# Reading the interface of a minibinder

The target is a pentapeptide repeat-containing protein from Nostoc sp.

Target sequence: MDGEELRRRYAAGEINFSGLNLSGVNISGSEPMEDVFINIDLSGINLSGANLTDTILAGANLTDANLSNTNLTGANLGQCKLIRANLSGANLTKACLDVVKFMDSDMRGAEL

Starting binder sequence: MSRIDRVRREAKEALRRIAPGKTVEEVEFRIEPDGTIVLVFRIIDPQGEYTEVELTADPNDPEAILRML

Folding the sequences together gives this model.
Amino acid sequence: MDGEELRRRYAAGEINFSGLNLSGVNISGSEPMEDVFINIDLSGINLSGANLTDTILAGANLTDANLSNTNLTGANLGQCKLIRANLSGANLTKACLDVVKFMDSDMRGAEL
Amino acid sequence: MSRIDRVRREAKEALRRIAPGKTVEEVEFRIEPDGTIVLVFRIIDPQGEYTEVELTADPNDPEAILRML
């Protein structure tokens, strides 16, 4: 599944993308190296257990998202909204968290 | 020690546990005009590269920062 397909399915009402291998996928459509941030709504998305290594999630609204037990190694989460996001058990090693505010999120068992 | 000072100290300790092998440094503490508490840590790897983690809480519940960690 590529990023355009994921965005299409989410817009059509699909929420459950748990356990998928999305390594290297541009999920948000942003181009952070070009300072282009797309504020796509992915609120409530279920990505639990997914491989999100080196993904681009930059600019996404991930409010209420389930990111538990994800591999986010090297992912770009810059400017994401992570309010009430479940990041428990997530691997955030080498992730970009620029301009991210954590409020009421769960990072217990995560690794930074 | 105030509630906020305790939260700052304990948040640093908790971040150290989830950032093994890295240096955790508080780089900002502020209270916004609406009372929102903002606490920023820099997580520095052994190579000197870092990311910043910004933790926020409602004015009446600074311990919410600790519950995230």

Every structure and binding outcome described here is a computational prediction, not a measurement.

## The first helix and the strands

The first candidate puts proline in place of binder Ile18, threonine in place of Val53 and serine in place of Thr56. Ile18 packs against target Leu112 and shares a backbone hydrogen bond with it, while Val53 and Thr56 engage target Phe102. Computed binding drops sharply, leaving no reliable bound arrangement. Proline may distort the first helix, but the three effects cannot be separated.

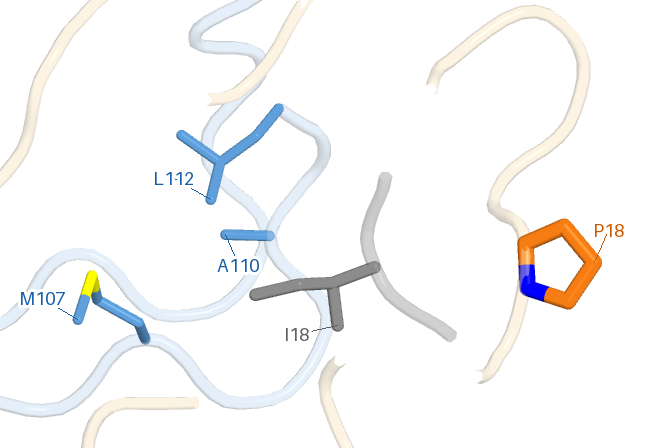
Proline (orange) in place of Ile18 (gray), overlaid on the earlier pose, with target Met107, Ala110 and Leu112 in blue. These views use one predicted model apiece and draw its polar contacts as dashes; a bond that most other predictions lack is treated as absent in the text.

The starting design, still the current lead, next takes phenylalanine in place of Ile43, which grazes target Leu112, and isoleucine in place of Val53, which rests on target Phe102. This candidate scores below the lead. Phe43 packs against Leu112 and Ile53 also reaches target Leu97, but binder Glu54 loses its salt bridge to target Lys101, perhaps outweighing those gains.

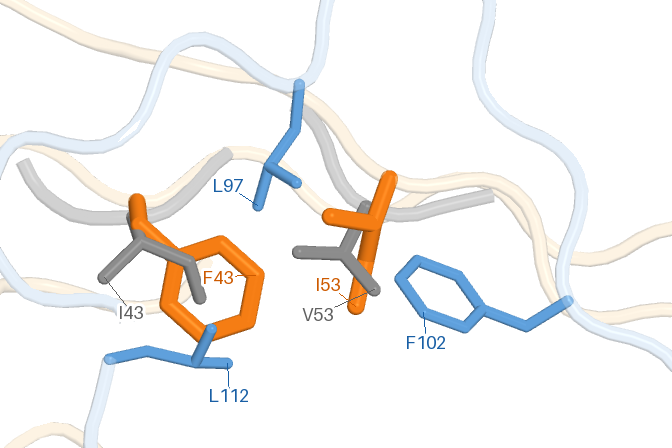
Isoleucine in place of Val53 and phenylalanine in place of Ile43, with target Leu97, Phe102 and Leu112.

## The second helix and the third strand

Tyrosine in place of Gln47, which has no stable target contact, comes with glutamine in place of Met68, which lies across target Phe102 through Ser105. Computed binding goes far down. Gln68 keeps the backbone hydrogen bonds to target Met107 and Arg108 but packs only against Asp104, and Tyr47 finds no partner. Losing methionine's nonpolar coverage is a plausible cause.

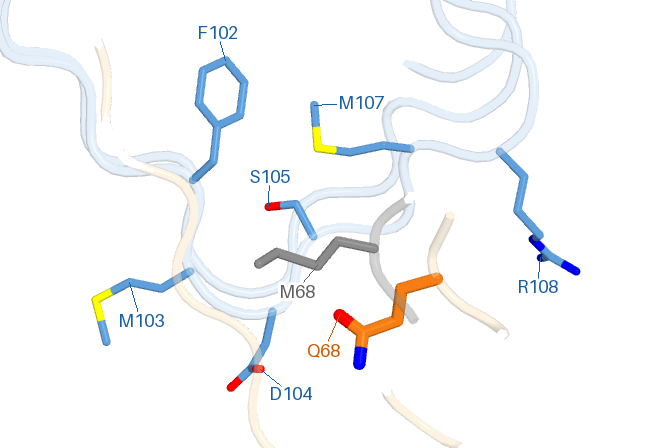
Glutamine in place of Met68, with target Phe102 through Ser105, Met107 and Arg108.

Isoleucine in place of Tyr50 changes a third-strand residue with no lasting target contact. The candidate scores about level with the lead and is not kept. Ile50 makes no steady contact either, which may explain the indifference, although binder Thr51 now touches target Leu97.

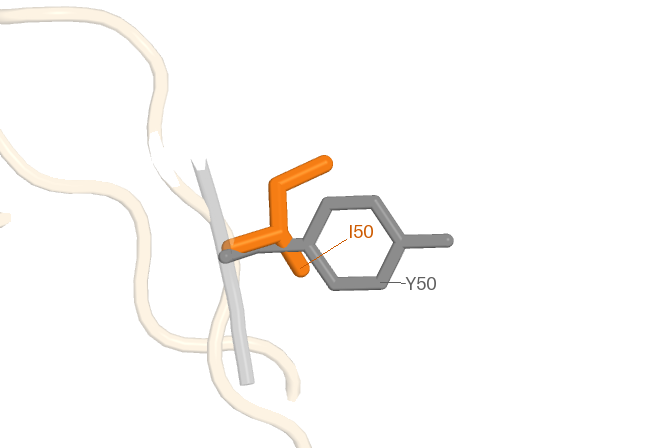
Isoleucine in place of Tyr50, with no target residue near enough to draw.

Next come leucine in place of Ala64, which brushes target Asp104, and phenylalanine in place of Leu69, which skims target Met107 and Arg108. Computed binding goes down. Phe69 packs against Met107, while Leu64 has no stable partner; these contacts do not explain the decline.

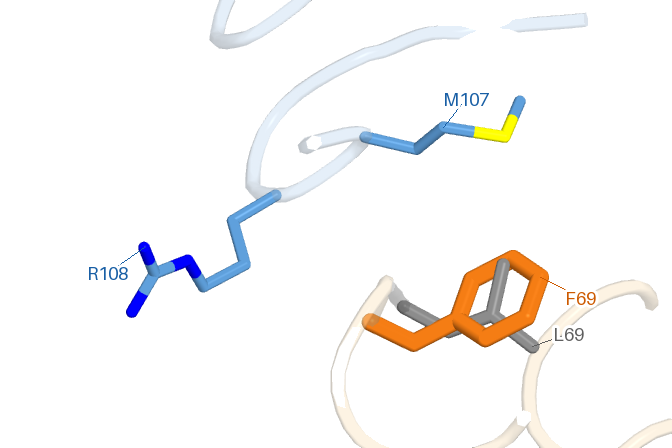
Phenylalanine in place of Leu69, with target Met107 and Arg108.

Isoleucine in place of the non-contacting Tyr50 returns, now with tyrosine in place of Glu54. The glutamate packs against target Lys101, forms a salt bridge with it and pairs with the backbone of target Phe102. Computed binding goes up, and both substitutions enter the current lead.

Tyr54 keeps the packing and backbone bond, while binder Glu32 takes over the salt bridge. Since Ile50 alone changes little, tyrosine probably earns the credit, its ring suiting the hydrocarbon stem of the lysine.

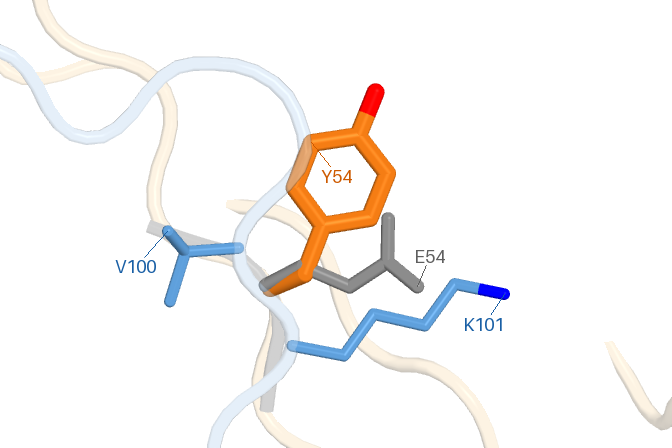
Tyrosine in place of Glu54, with target Val100 and Lys101.

Arginine in place of Met68 alters the side chain covering target Phe102 through Ser105. The result scores below the new lead. Arg68 forms a salt bridge with target Asp104 but gives up Phe102 and Met103, and the binder shifts, breaking its Glu32 salt bridge. Here the new charge pair apparently fails to repay the losses.

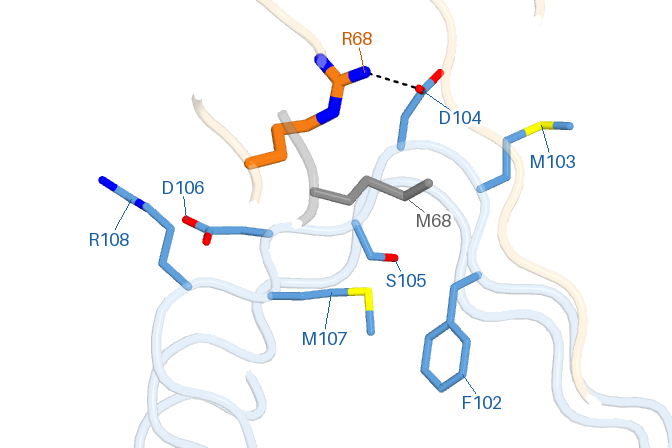
Arginine in place of Met68, with target Phe102 through Arg108.

## Both helices, the loop and the paired strand

Another candidate combines methionine in place of Ile18, glutamine in place of Tyr54 and arginine in place of Met68. The old side chains touch target Leu112, Lys101 and Phe102 through Ser105, respectively. Computed binding falls. In a shifted pose, Met18 adds target Met107 and Arg68 pairs with target Asp104, but Gln54 leaves Lys101 for Met103. Packing surrendered at positions 54 and 68 may be the cost.

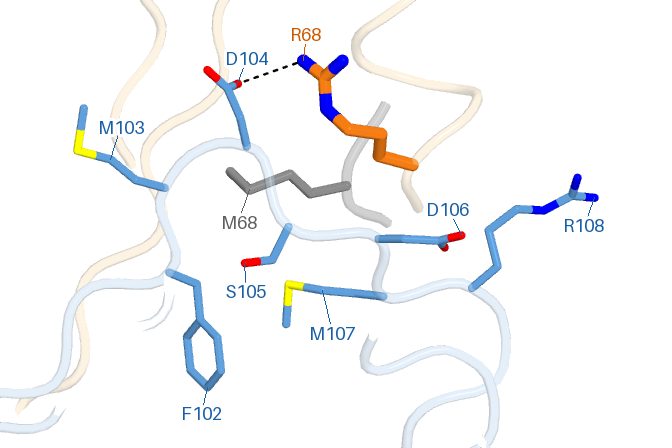
Arginine in place of Met68, beside the target stretch from Phe102 to Arg108.

Valine in place of Ile18 and serine in place of Ala19 change two residues resting on target Leu112, while threonine in place of Ala64 changes one grazing target Asp104. The candidate scores far below the lead, with no dependable pose. A smaller, more polar surface would plausibly hold Leu112 less well.

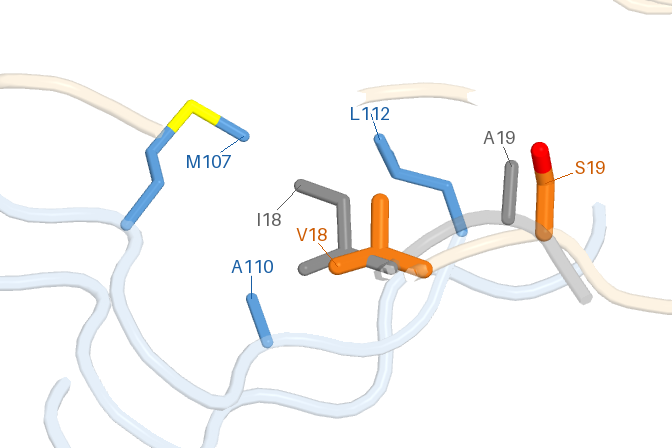
Valine in place of Ile18 and serine in place of Ala19, with target Met107, Ala110 and Leu112.

Leucine in place of Lys22, glutamate in place of Tyr54 and lysine in place of Met68 arrive together. Lys22 touches target Leu112 and hydrogen-bonds to its backbone, Tyr54 lies against target Lys101, and Met68 covers target Phe102 through Ser105. Computed binding plunges, and the binder cannot be placed reliably. Leucine's side chain cannot donate that hydrogen bond, though any of the three changes could matter.

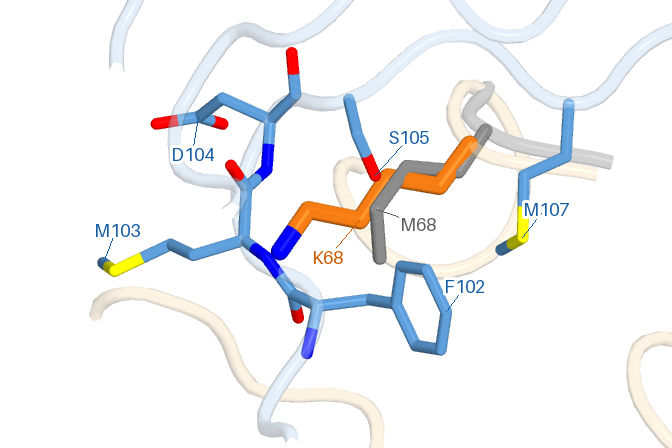
Lysine in place of Met68, overlaid on the earlier pose, with target Phe102 through Ser105 and Met107.

Glutamate in place of Ala19, which touches target Leu112, is paired with aspartate in place of Glu52, which just reaches target Leu97. This scores far below the lead and yields no trustworthy complex. A charge beside nonpolar Leu112 is one possible cause.

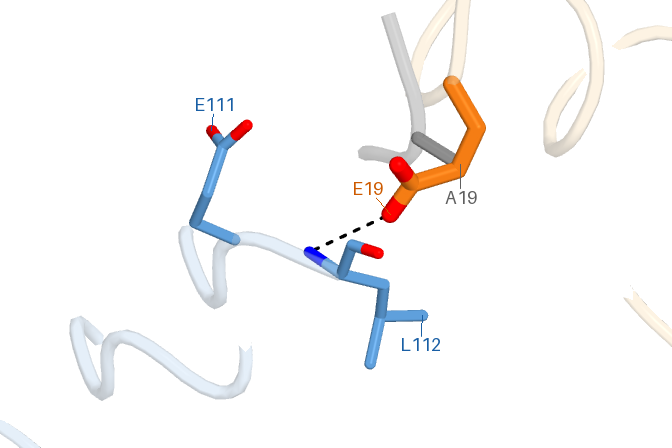
Glutamate in place of Ala19, with target Glu111 and Leu112.

Lysine in place of Tyr54, the residue lying against target Lys101, is tested alone. Computed binding goes down steeply. Lys54 retains that packing and the backbone bond to target Phe102, but binder Glu32 loses its salt bridge to Lys101. Repulsion between the neighboring lysines is the likely reason.

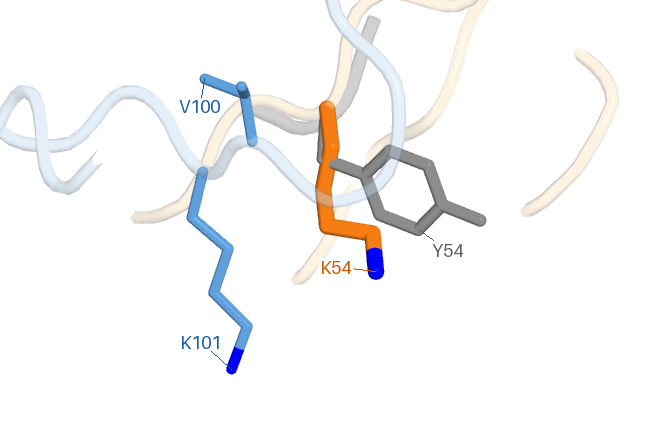
Lysine in place of Tyr54, with target Val100 and Lys101.

Lysine in place of Ile18 and arginine in place of Met68 exchange the side chains on target Leu112 and Phe102 through Ser105. The pair scores far below the lead. As the binder shifts, Lys18 turns to target Met107 and keeps only the backbone bond with Leu112, while Arg68 bridges to target Asp104. Arginine alone costs less, suggesting that position 18 needs to be nonpolar.

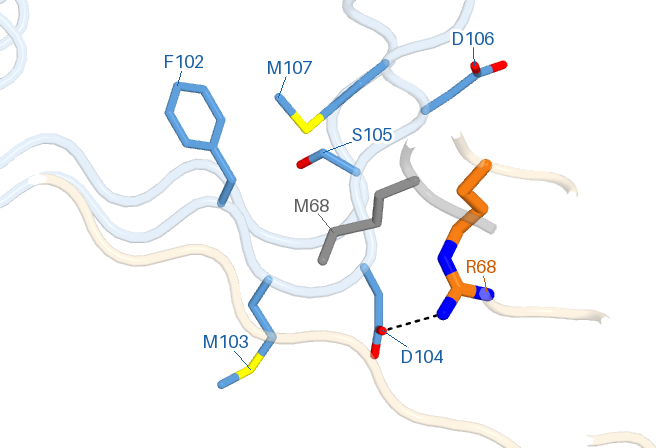
Arginine in place of Met68, with target Phe102 through Met107.

Isoleucine in place of Leu55 and valine in place of Met68 alter two residues that both touch target Phe102. Computed binding falls a long way, and no credible pose emerges. Both replacements are nonpolar but branch next to the backbone, so shape and reach may matter too.

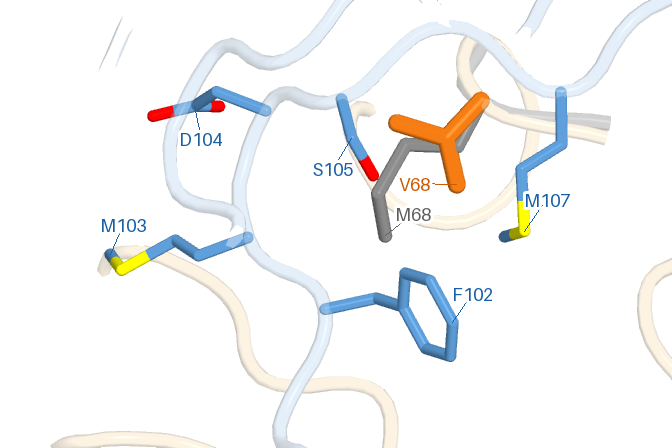
Valine in place of Met68, overlaid on the earlier pose, with target Phe102 through Ser105 and Met107.

Lysine in place of Leu55, a partner of target Phe102, accompanies tyrosine in place of Leu69, which lightly touches target Met107 and Arg108. The candidate scores far below the lead, and its placement is uncertain. Burying a charge near Phe102 could be costly, though tyrosine's share is unknown.

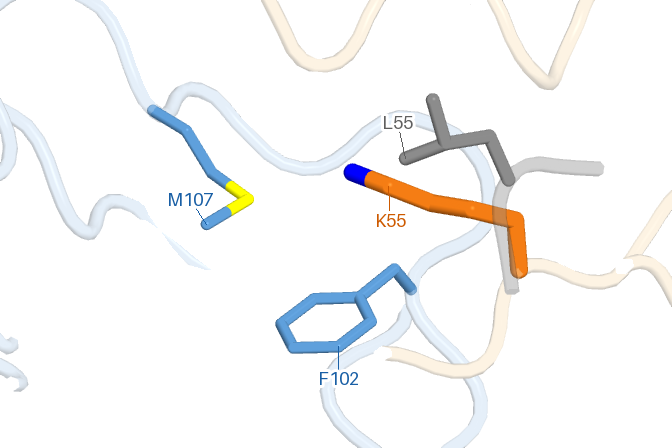
Lysine in place of Leu55, with target Phe102 and Met107.

## The start of the third strand and the helices

Alanine in place of Thr51 trims a side chain resting on target Leu97. Computed binding rises, making this the current lead. The binder shifts: Ala51 packs against target Phe102, Glu49 and the Ile50 backbone engage target Asp98, and Ile18 adds target Met107. The Glu32 salt bridge and Lys22 hydrogen bond from the binder disappear. The smaller side chain probably lets the third strand settle along more of the target.

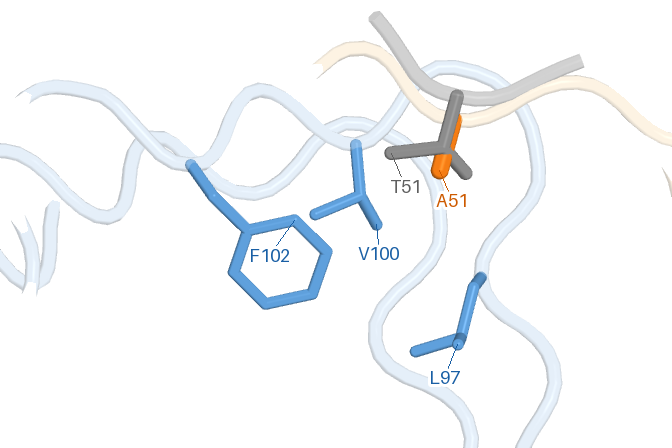
Alanine in place of Thr51, with the old binder overlaid on the new pose, beside target Leu97, Val100 and Phe102.

Leucine in place of Ile18, now touching target Met107 and Leu112, comes with lysine in place of Arg67, which grazes target Arg108. Computed binding goes down. Leu18 trades Met107 for target Gly109, while Lys67 remains peripheral. The pose shifts, and binder residues 49 and 50 lose contacts with target Asp98 and Val99, which may explain the decline.

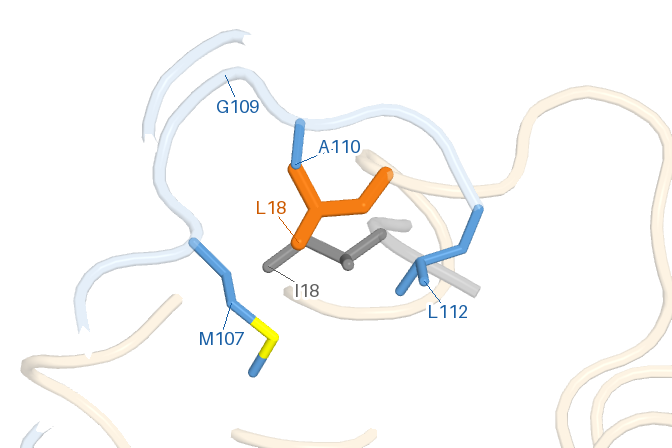
Leucine in place of Ile18, with target Met107, Gly109, Ala110 and Leu112.

Histidine in place of Glu49 joins arginine in place of both Glu52 and Met68. Glu49 sits against the similarly charged target Asp98, and Glu52 pairs with the backbones of target Val100 and Phe102. In this lead, Met68 packs only against target Asp104. The candidate scores above the lead and replaces it.

His49 touches Asp98 without the charge clash, Arg52 keeps the backbone bonds, and Arg68 adds target Ser105 and a salt bridge to Asp104. Arginine may cost less than before because methionine has already left target Phe102 and Met103, but none of the three substitutions is isolated here.

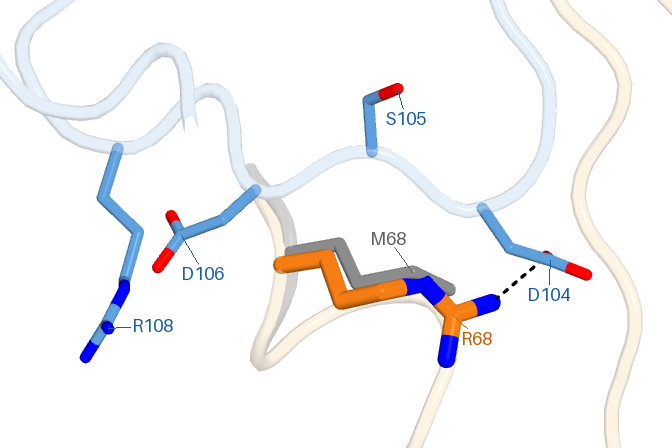
Arginine in place of Met68, with target Asp104, Ser105, Asp106 and Arg108.

Glutamate in place of Arg68 reverses the charge paired with target Asp104. Computed binding drops sharply, with no reliable pose. Repulsion from Asp104, and perhaps nearby target Asp106, is the likely cause.

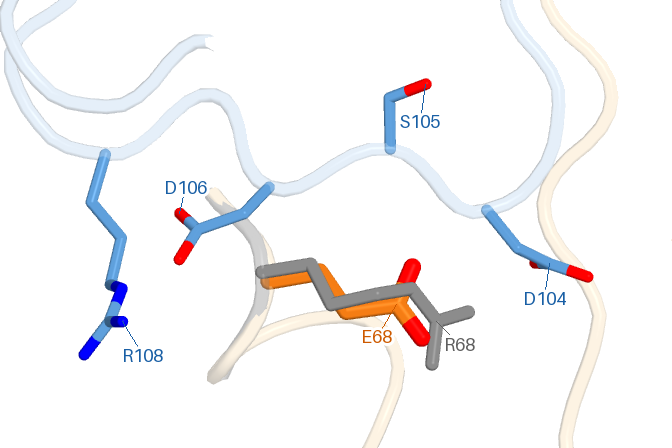
Glutamate in place of Arg68, overlaid on the earlier pose, with target Asp104, Ser105, Asp106 and Arg108.

## The whole interface

The best design carries His49, Ile50, Ala51, Arg52, Tyr54 and Arg68. Its computed binding is far above that of the start, and its interface is confidently predicted.

Final sequence: MSRIDRVRREAKEALRRIAPGKTVEEVEFRIEPDGTIVLVFRIIDPQGHIARVYLTADPNDPEAILRRL

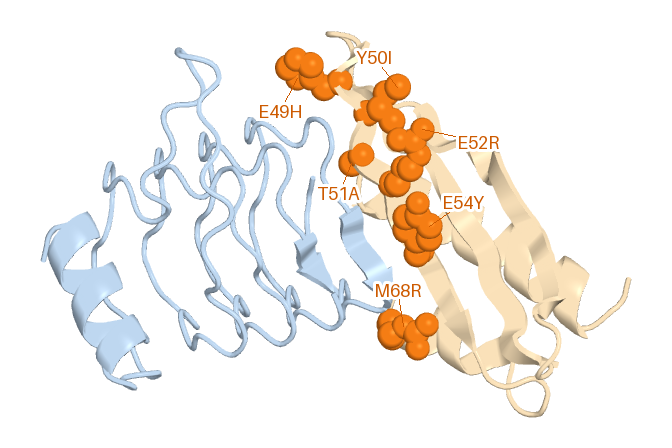
The final complex, with the target pale blue, the binder pale orange and side chains that differ from the start as orange spheres.

The predictions favor a binder strand, positions 50 to 56, hydrogen-bonded along target Asp98 to Asp104, largely through the backbone. They favor a small residue at binder position 51 facing target Phe102, and tyrosine at 54 against target Lys101. The best design also keeps nonpolar Val53 and Leu55, along with Thr56, which hydrogen-bonds to target Asp104, and has no negative charge at 49.

Around target Leu112, the favored binder residues are nonpolar Ile18 and Ala19, with Lys22 donating a hydrogen bond, although these are tested only in combinations. Binder position 68 appears to need a long side chain suited to the pose: methionine when it can reach target Phe102 and Met103, or arginine paired with target Asp104 once the strand has shifted.

The predictions argue against lysine at binder position 54 and glutamate at 68 and, less directly, against proline at 18 or polar residues at 18, 19 and 55. An added contact does not guarantee higher computed binding, so weigh it against what the rest of the interface loses.